The target was a Tir chaperone protein (CesT) family protein from the Telluria group.

Target sequence: MTHMRINPSLLGAIPSRDAPSRWSLSNPQQLQMTIACPDADDLFTAAIRIATLLPDAQAYQLAAALMLNSDSANLNGGAVAYNVHDDSFLYCKAIDARQLTLSAFRGQVEEGFATAATLRELLLHAQEDVGPQPSPSRSASTLDRLSMREPS

Starting minibinder sequence: MKDLTPEQREKARKFQHVAFPELYPDEPGLSDEEIEYYKGLLKEVASKKSPEDLKELFVLFQSEPSEENAKKIIEIIEN

All structures and binding effects described here were computed, and none was measured experimentally.

## Mutant 1: P51A and E78L

In the starting binder, the first parent sequence, P51 in helix 3 lay against target Q58 and A59, while E78 in helix 4 had no steady target contact. Together, P51A and E78L were predicted to destabilize the complex greatly. Binder A51 touched only target Q58, L78 made no contact, and the pose was different. Proline may have helped seat helix 3, but neither change was isolated here.

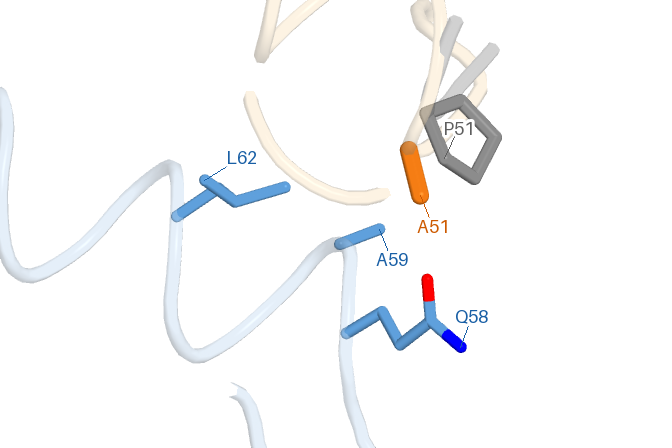
P51A near target Q58, A59 and L62, with the old side chain gray, the new one orange and target residues blue. Throughout, dashed lines are the polar contacts of just the one model drawn; some don't hold up in repeat predictions, and the text doesn't count them.

## Mutant 2: K55Y

K55Y replaced a helix 3 lysine that contacted target L62 and Y82 and formed a salt bridge with target D87. Predicted binding was sharply reduced. The mutant could not be placed reliably, leaving its contacts unknown. Loss of the charge pair and a poor fit for the rigid ring were plausible causes.

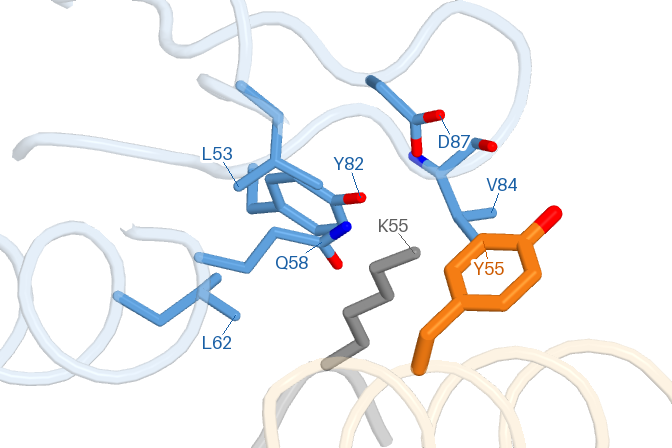
K55Y laid onto the earlier pose, near target L62, Y82 and D87.

## Mutant 3: E22A

E22A shortened a binder loop residue that grazed target G77 and G78. Predicted binding was essentially unchanged. The alanine only brushed target A79, suggesting that the glutamate's charge contributed little.

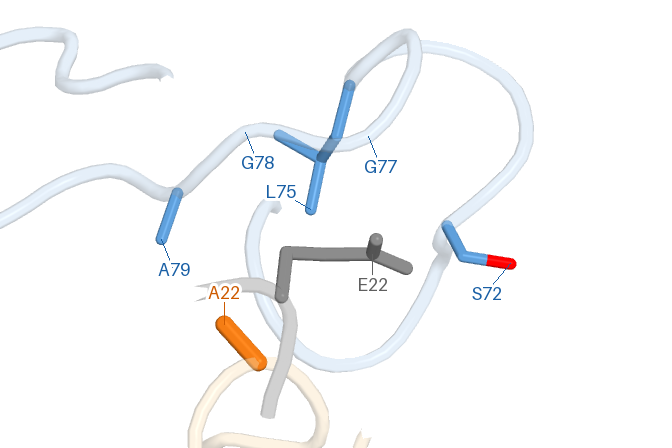
E22A near target G77, G78 and A79.

## Mutant 4: F15L and A46V

F15L altered a helix 1 position without steady target contact, and A46V enlarged a helix 2 residue resting on target A63. The predicted effect was positive, and this mutant became the parent sequence. Binder L15 remained off the interface, whereas V46 reached target L66 and M67 as well as A63. Fuller coverage of this hydrophobic patch was the likelier explanation, although neither change was tested alone.

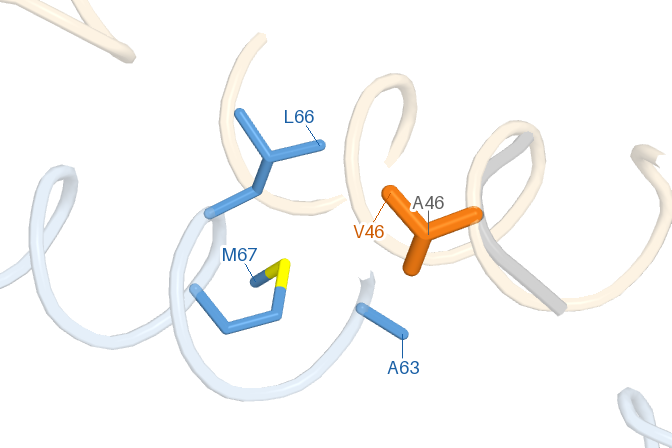
A46V near target A63, L66 and M67, with the old binder laid onto the new pose.

## Mutant 5: E78L

E78L was next made alone, at a helix 4 position still away from the target. The mutant ranked about level with the parent sequence. The leucine found no partner, the pose shifted, and binder F61 lost contact with target L66. This pointed to P51A as the damaging change in mutant 1, though the parent sequences differed.

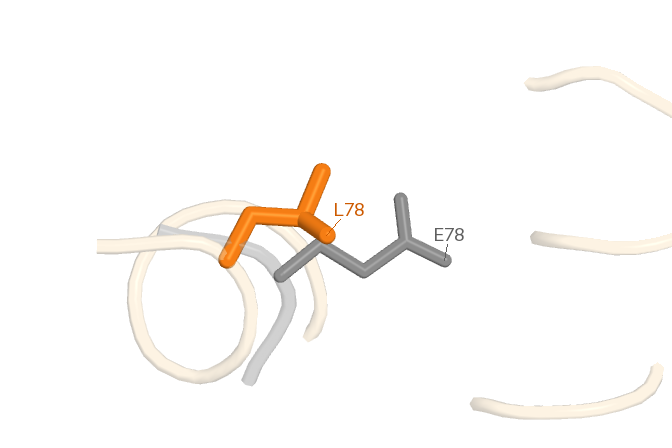
E78L, with no target residue close enough to be drawn.

## Mutant 6: E22P

E22P replaced the binder loop glutamate, which now rested on target A79. The change was predicted to stabilize the complex and was carried forward. Proline itself made no steady contact, but the pose shifted: binder V18 met target S70, the backbone of binder A19 hydrogen-bonded to target N69, and binder F20 exchanged target N69 for A81. Binder F58 lost target F89. Since alanine here had been neutral, the gain probably came from proline constraining the loop rather than from charge removal.

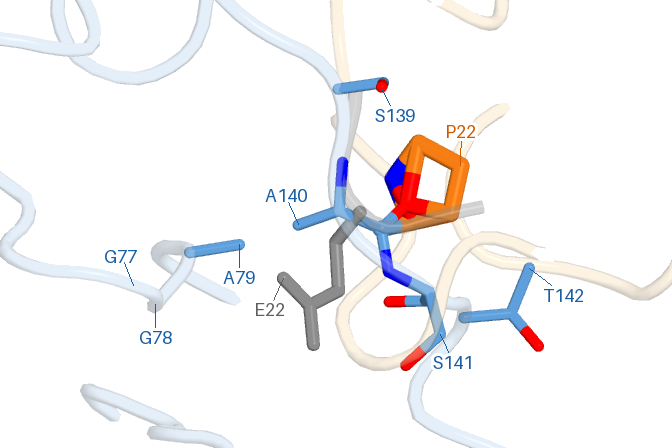
E22P near target G77, G78, A79 and A140.

## Mutant 7: P25M and F58Y

P25M altered a loop residue with no steady contact, while F58Y modified the helix 3 ring nestled among target L62, A65, L66, V80, A81 and Y82. The predicted effect was neutral. Binder M25 found no partner, and Y58 kept the ring's contacts while adding a hydrogen bond to the target V80 backbone. Binder L54 lost target A59, possibly offsetting that bond.

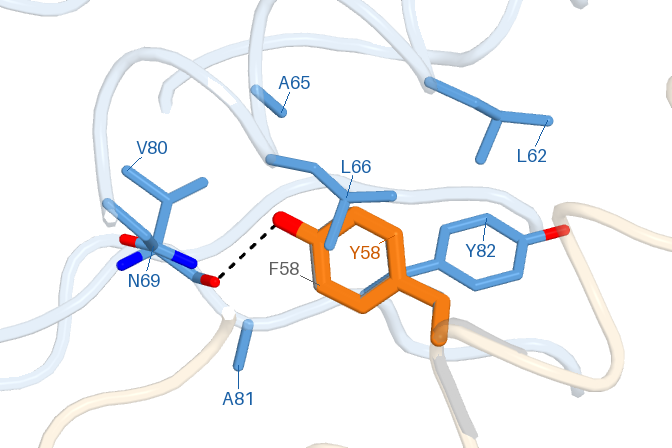
F58Y among target L62, L66, V80 and Y82.

## Mutant 8: F58Y

F58Y was then made alone in the same largely hydrophobic pocket. Predicted binding again stayed level. The bond to target V80 recurred, as did the separation of binder L54 from target A59. The pocket apparently accepted a hydroxyl, but the bond may only have repaid the cost of removing that group from water.

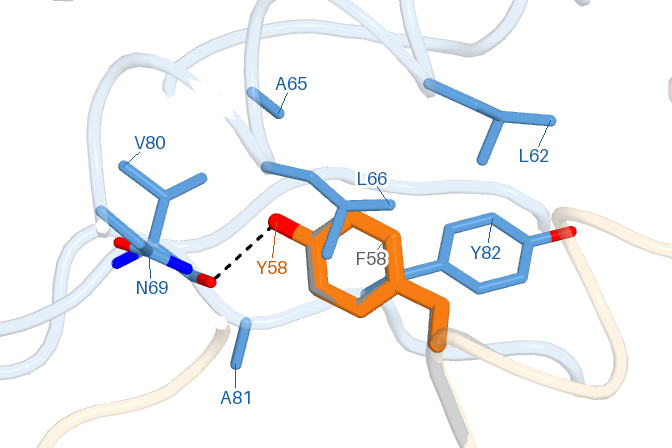
F58Y alone, near target A65, V80 and A81.

## Mutant 9: Y24R

Y24R replaced a loop tyrosine that lay against target L43, A94 and D96 and hydrogen-bonded to the backbone of target F44 and I95. The mutant ranked about the same as the parent sequence. Arginine retained the contacts with target L43, A94 and F44, so its long, hydrogen-bonding side chain may have partly substituted for the ring.

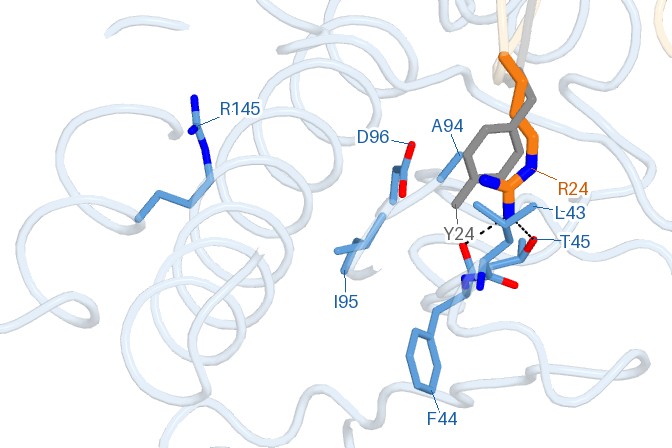
Y24R near target L43, F44, A94, I95 and D96.

## Mutant 10: F20S and Q62M

F20S removed a loop ring covering target A79, V80 and A81, and Q62M replaced a helix 3 glutamine hydrogen-bonded to the target Y82 backbone. The pair was predicted to leave stability about unchanged. In a shifted pose, binder S20 only grazed target N69, while M62 lay against target A81 and Y82. Binder L54 and F58 lost target A59 and L62, respectively. Methionine's packing may have compensated for the losses.

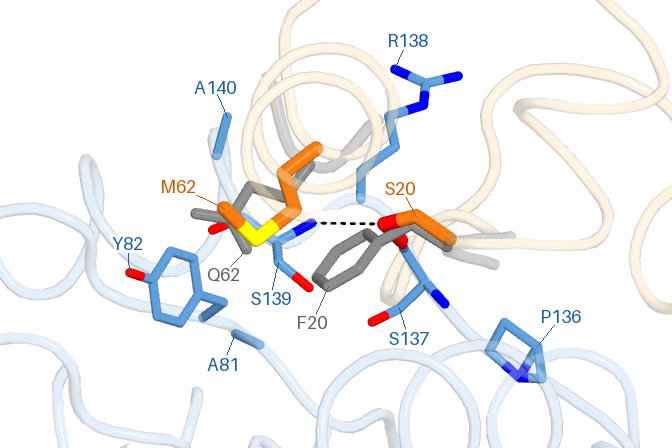
F20S and Q62M near target A81 and Y82.

## Mutant 11: E64G

E64G removed a binder loop side chain that had no lasting target contact. There was no appreciable predicted effect. Glycine made no contact either, suggesting that the interface did not depend on this side chain.

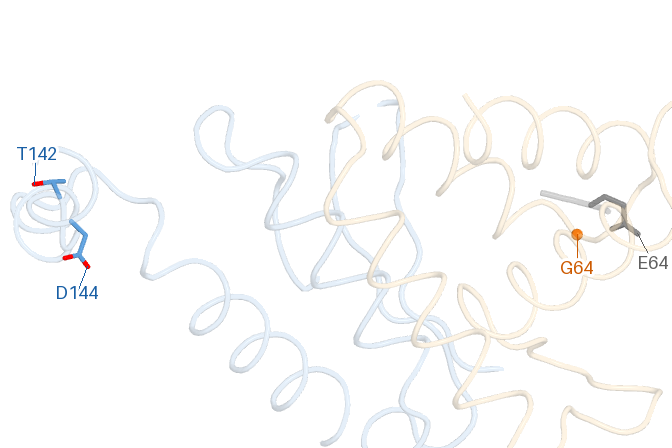
E64G near target T142 and D144.

## Mutant 12: P21G and V46M

P21G replaced a loop proline touching target N69 and A79, and V46M lengthened the helix 2 residue on target A63, L66 and M67. The predicted effect was strongly negative. Methionine kept those partners, but glycine had none. The pose shifted, with binder L23 losing target G78 and C92 and binder Y24 losing target L43, although binder F58 regained target F89. The losses suggested a loosened loop, but crowding by methionine could not be excluded.

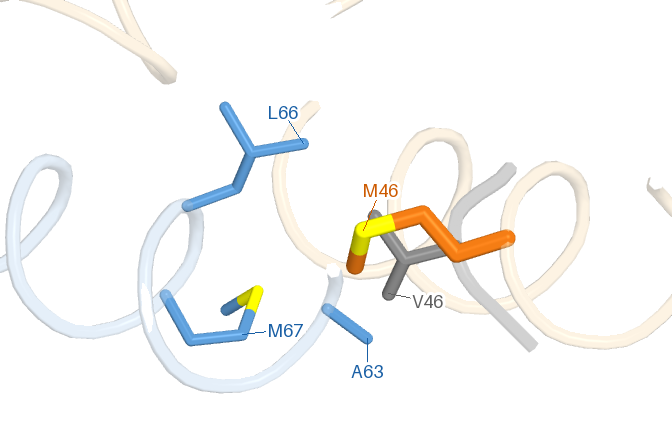
V46M near target A63, L66 and M67.

## Mutant 13: S63V

S63V changed a binder loop serine without a steady partner. Predicted binding remained much the same. The pose shifted and valine touched target A140, a peripheral contact that apparently added little.

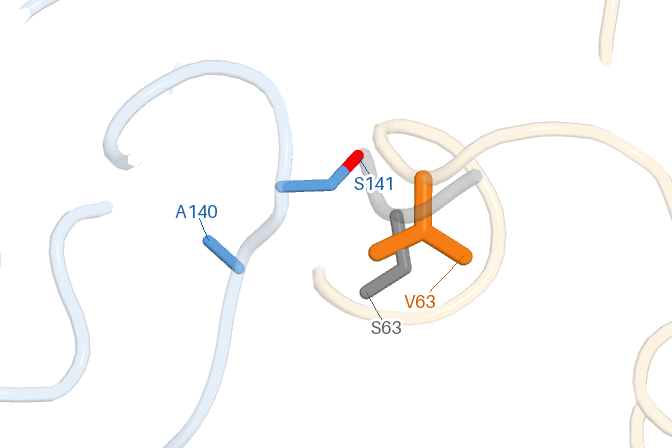
S63V near target A140 and S141.

## Mutant 14: L23F

L23F enlarged a loop residue lying on target G78 and C92. The mutant ranked alongside the parent sequence. The ring additionally reached target A79 and A94, while binder P21 and F58 gained target L75 and F89, respectively. However, binder Y24 lost target L43 and its bonds to the target backbone, so gains and losses may have cancelled.

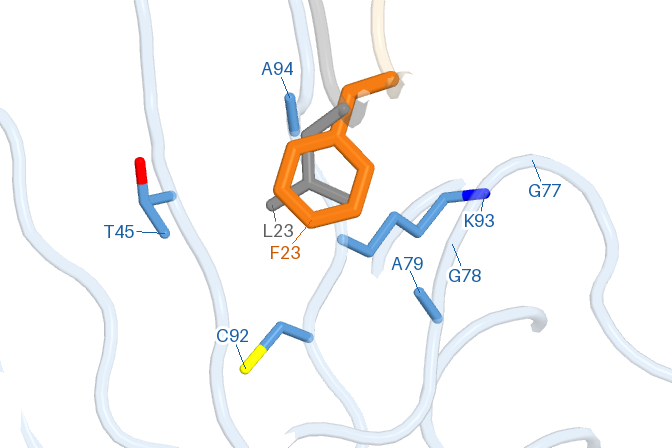
L23F near target G78, A79, C92 and A94.

## Mutant 15: K11L and P25A

K11L in helix 1 and P25A in the loop both replaced binder residues lacking steady target contacts. Their combined predicted effect was negligible. Neither new residue engaged the target, and, as in mutant 7, this proline appeared dispensable.

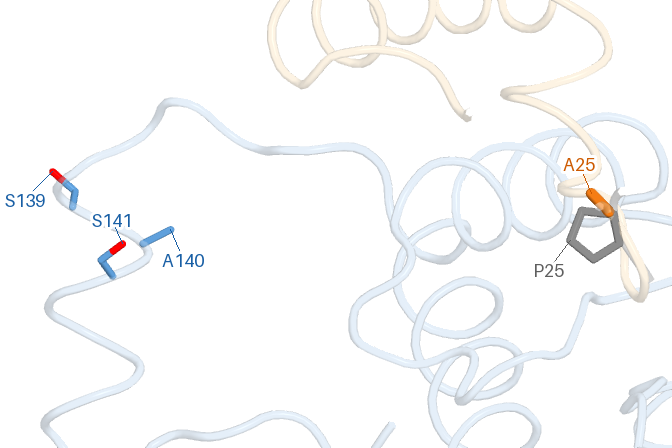
P25A near target S139, A140 and S141.

## Mutant 16: Y24H

Y24H replaced the loop tyrosine that contacted target L43, A94 and D96 and the backbone of F44 and I95. Predicted binding was about unchanged. Histidine kept only target A94. Together with Y24R, this suggested that tyrosine's extensive contacts provided little net benefit.

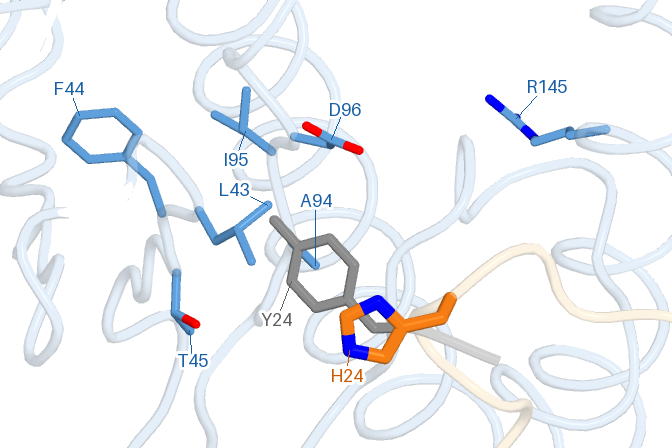
Y24H near target L43, F44, A94 and I95.

## Mutant 17: K39Y and L54Y

K39Y altered a helix 2 residue on target M67 and S70, and L54Y a helix 3 residue on target A59 and L62. The mutant ranked far worse. Binder Y39 kept its partners, but Y54 retained only target L62. Binder L42 and V46 lost target M67, and V46 also lost target L66. Either ring may have pushed helix 2 away from the hydrophobic patch.

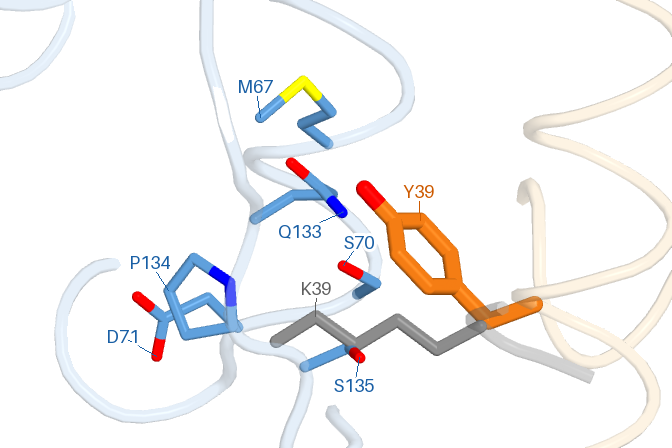
K39Y near target M67, S70 and D71.

## Mutant 18: L54F and V59L

L54F and V59L enlarged helix 3 residues, the first touching target A59 and L62 and the second target V84. The pair was predicted to destabilize the complex severely. Both kept their partners, and binder P21 gained target L75, but binder V46 lost target L66 and binder K55 lost a hydrogen bond to target Q58. As in mutant 17, a ring at binder position 54 may have been too bulky, though it was never tested alone.

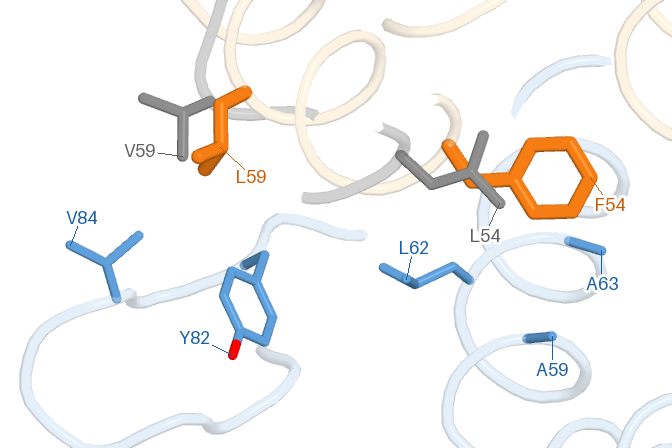
L54F and V59L near target A59, L62 and V84.

## Final design and target preferences

The best design was mutant 6, carrying F15L, E22P and A46V. It ranked far better than the start, and its interface was predicted with confidence.

Final sequence: MKDLTPEQREKARKLQHVAFPPLYPDEPGLSDEEIEYYKGLLKEVVSKKSPEDLKELFVLFQSEPSEENAKKIIEIIEN

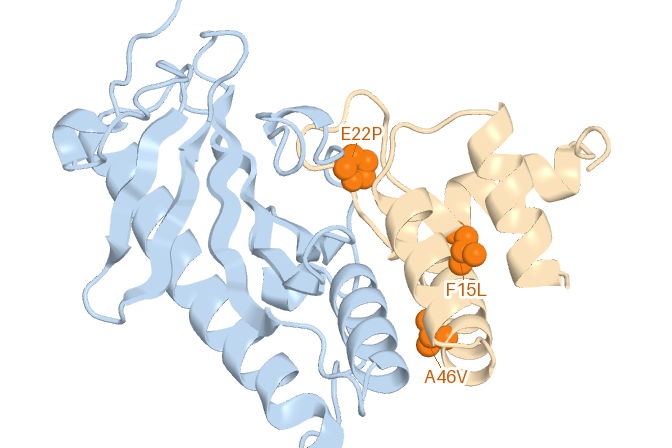
The final complex, with the target pale blue, the binder pale orange and side chains changed from the start as orange spheres.

The predictions favored closely fitted nonpolar side chains against the target helix bearing A59, L62, A63, L66 and M67. Binder L42, V46 and L54 supplied aliphatic packing, while position 58 accepted phenylalanine or tyrosine between that helix and the target strand at V80 to Y82. Proline appeared preferable at binder position 51. Lysine was favored over tyrosine at 55, where it finally bonded to target Q58 instead of D87.

Near target N69 and A79, the predictions favored a constrained binder loop, with proline at 22 and probably at 21. Binder positions 20, 23, 24 and 62 tolerated the changes tried despite touching the target, and extra contacts alone did not ensure improvement. The predictions argued against K55Y and, less certainly because these came in pairs, against aromatic residues at 54, glycine at 21 and alanine at 51.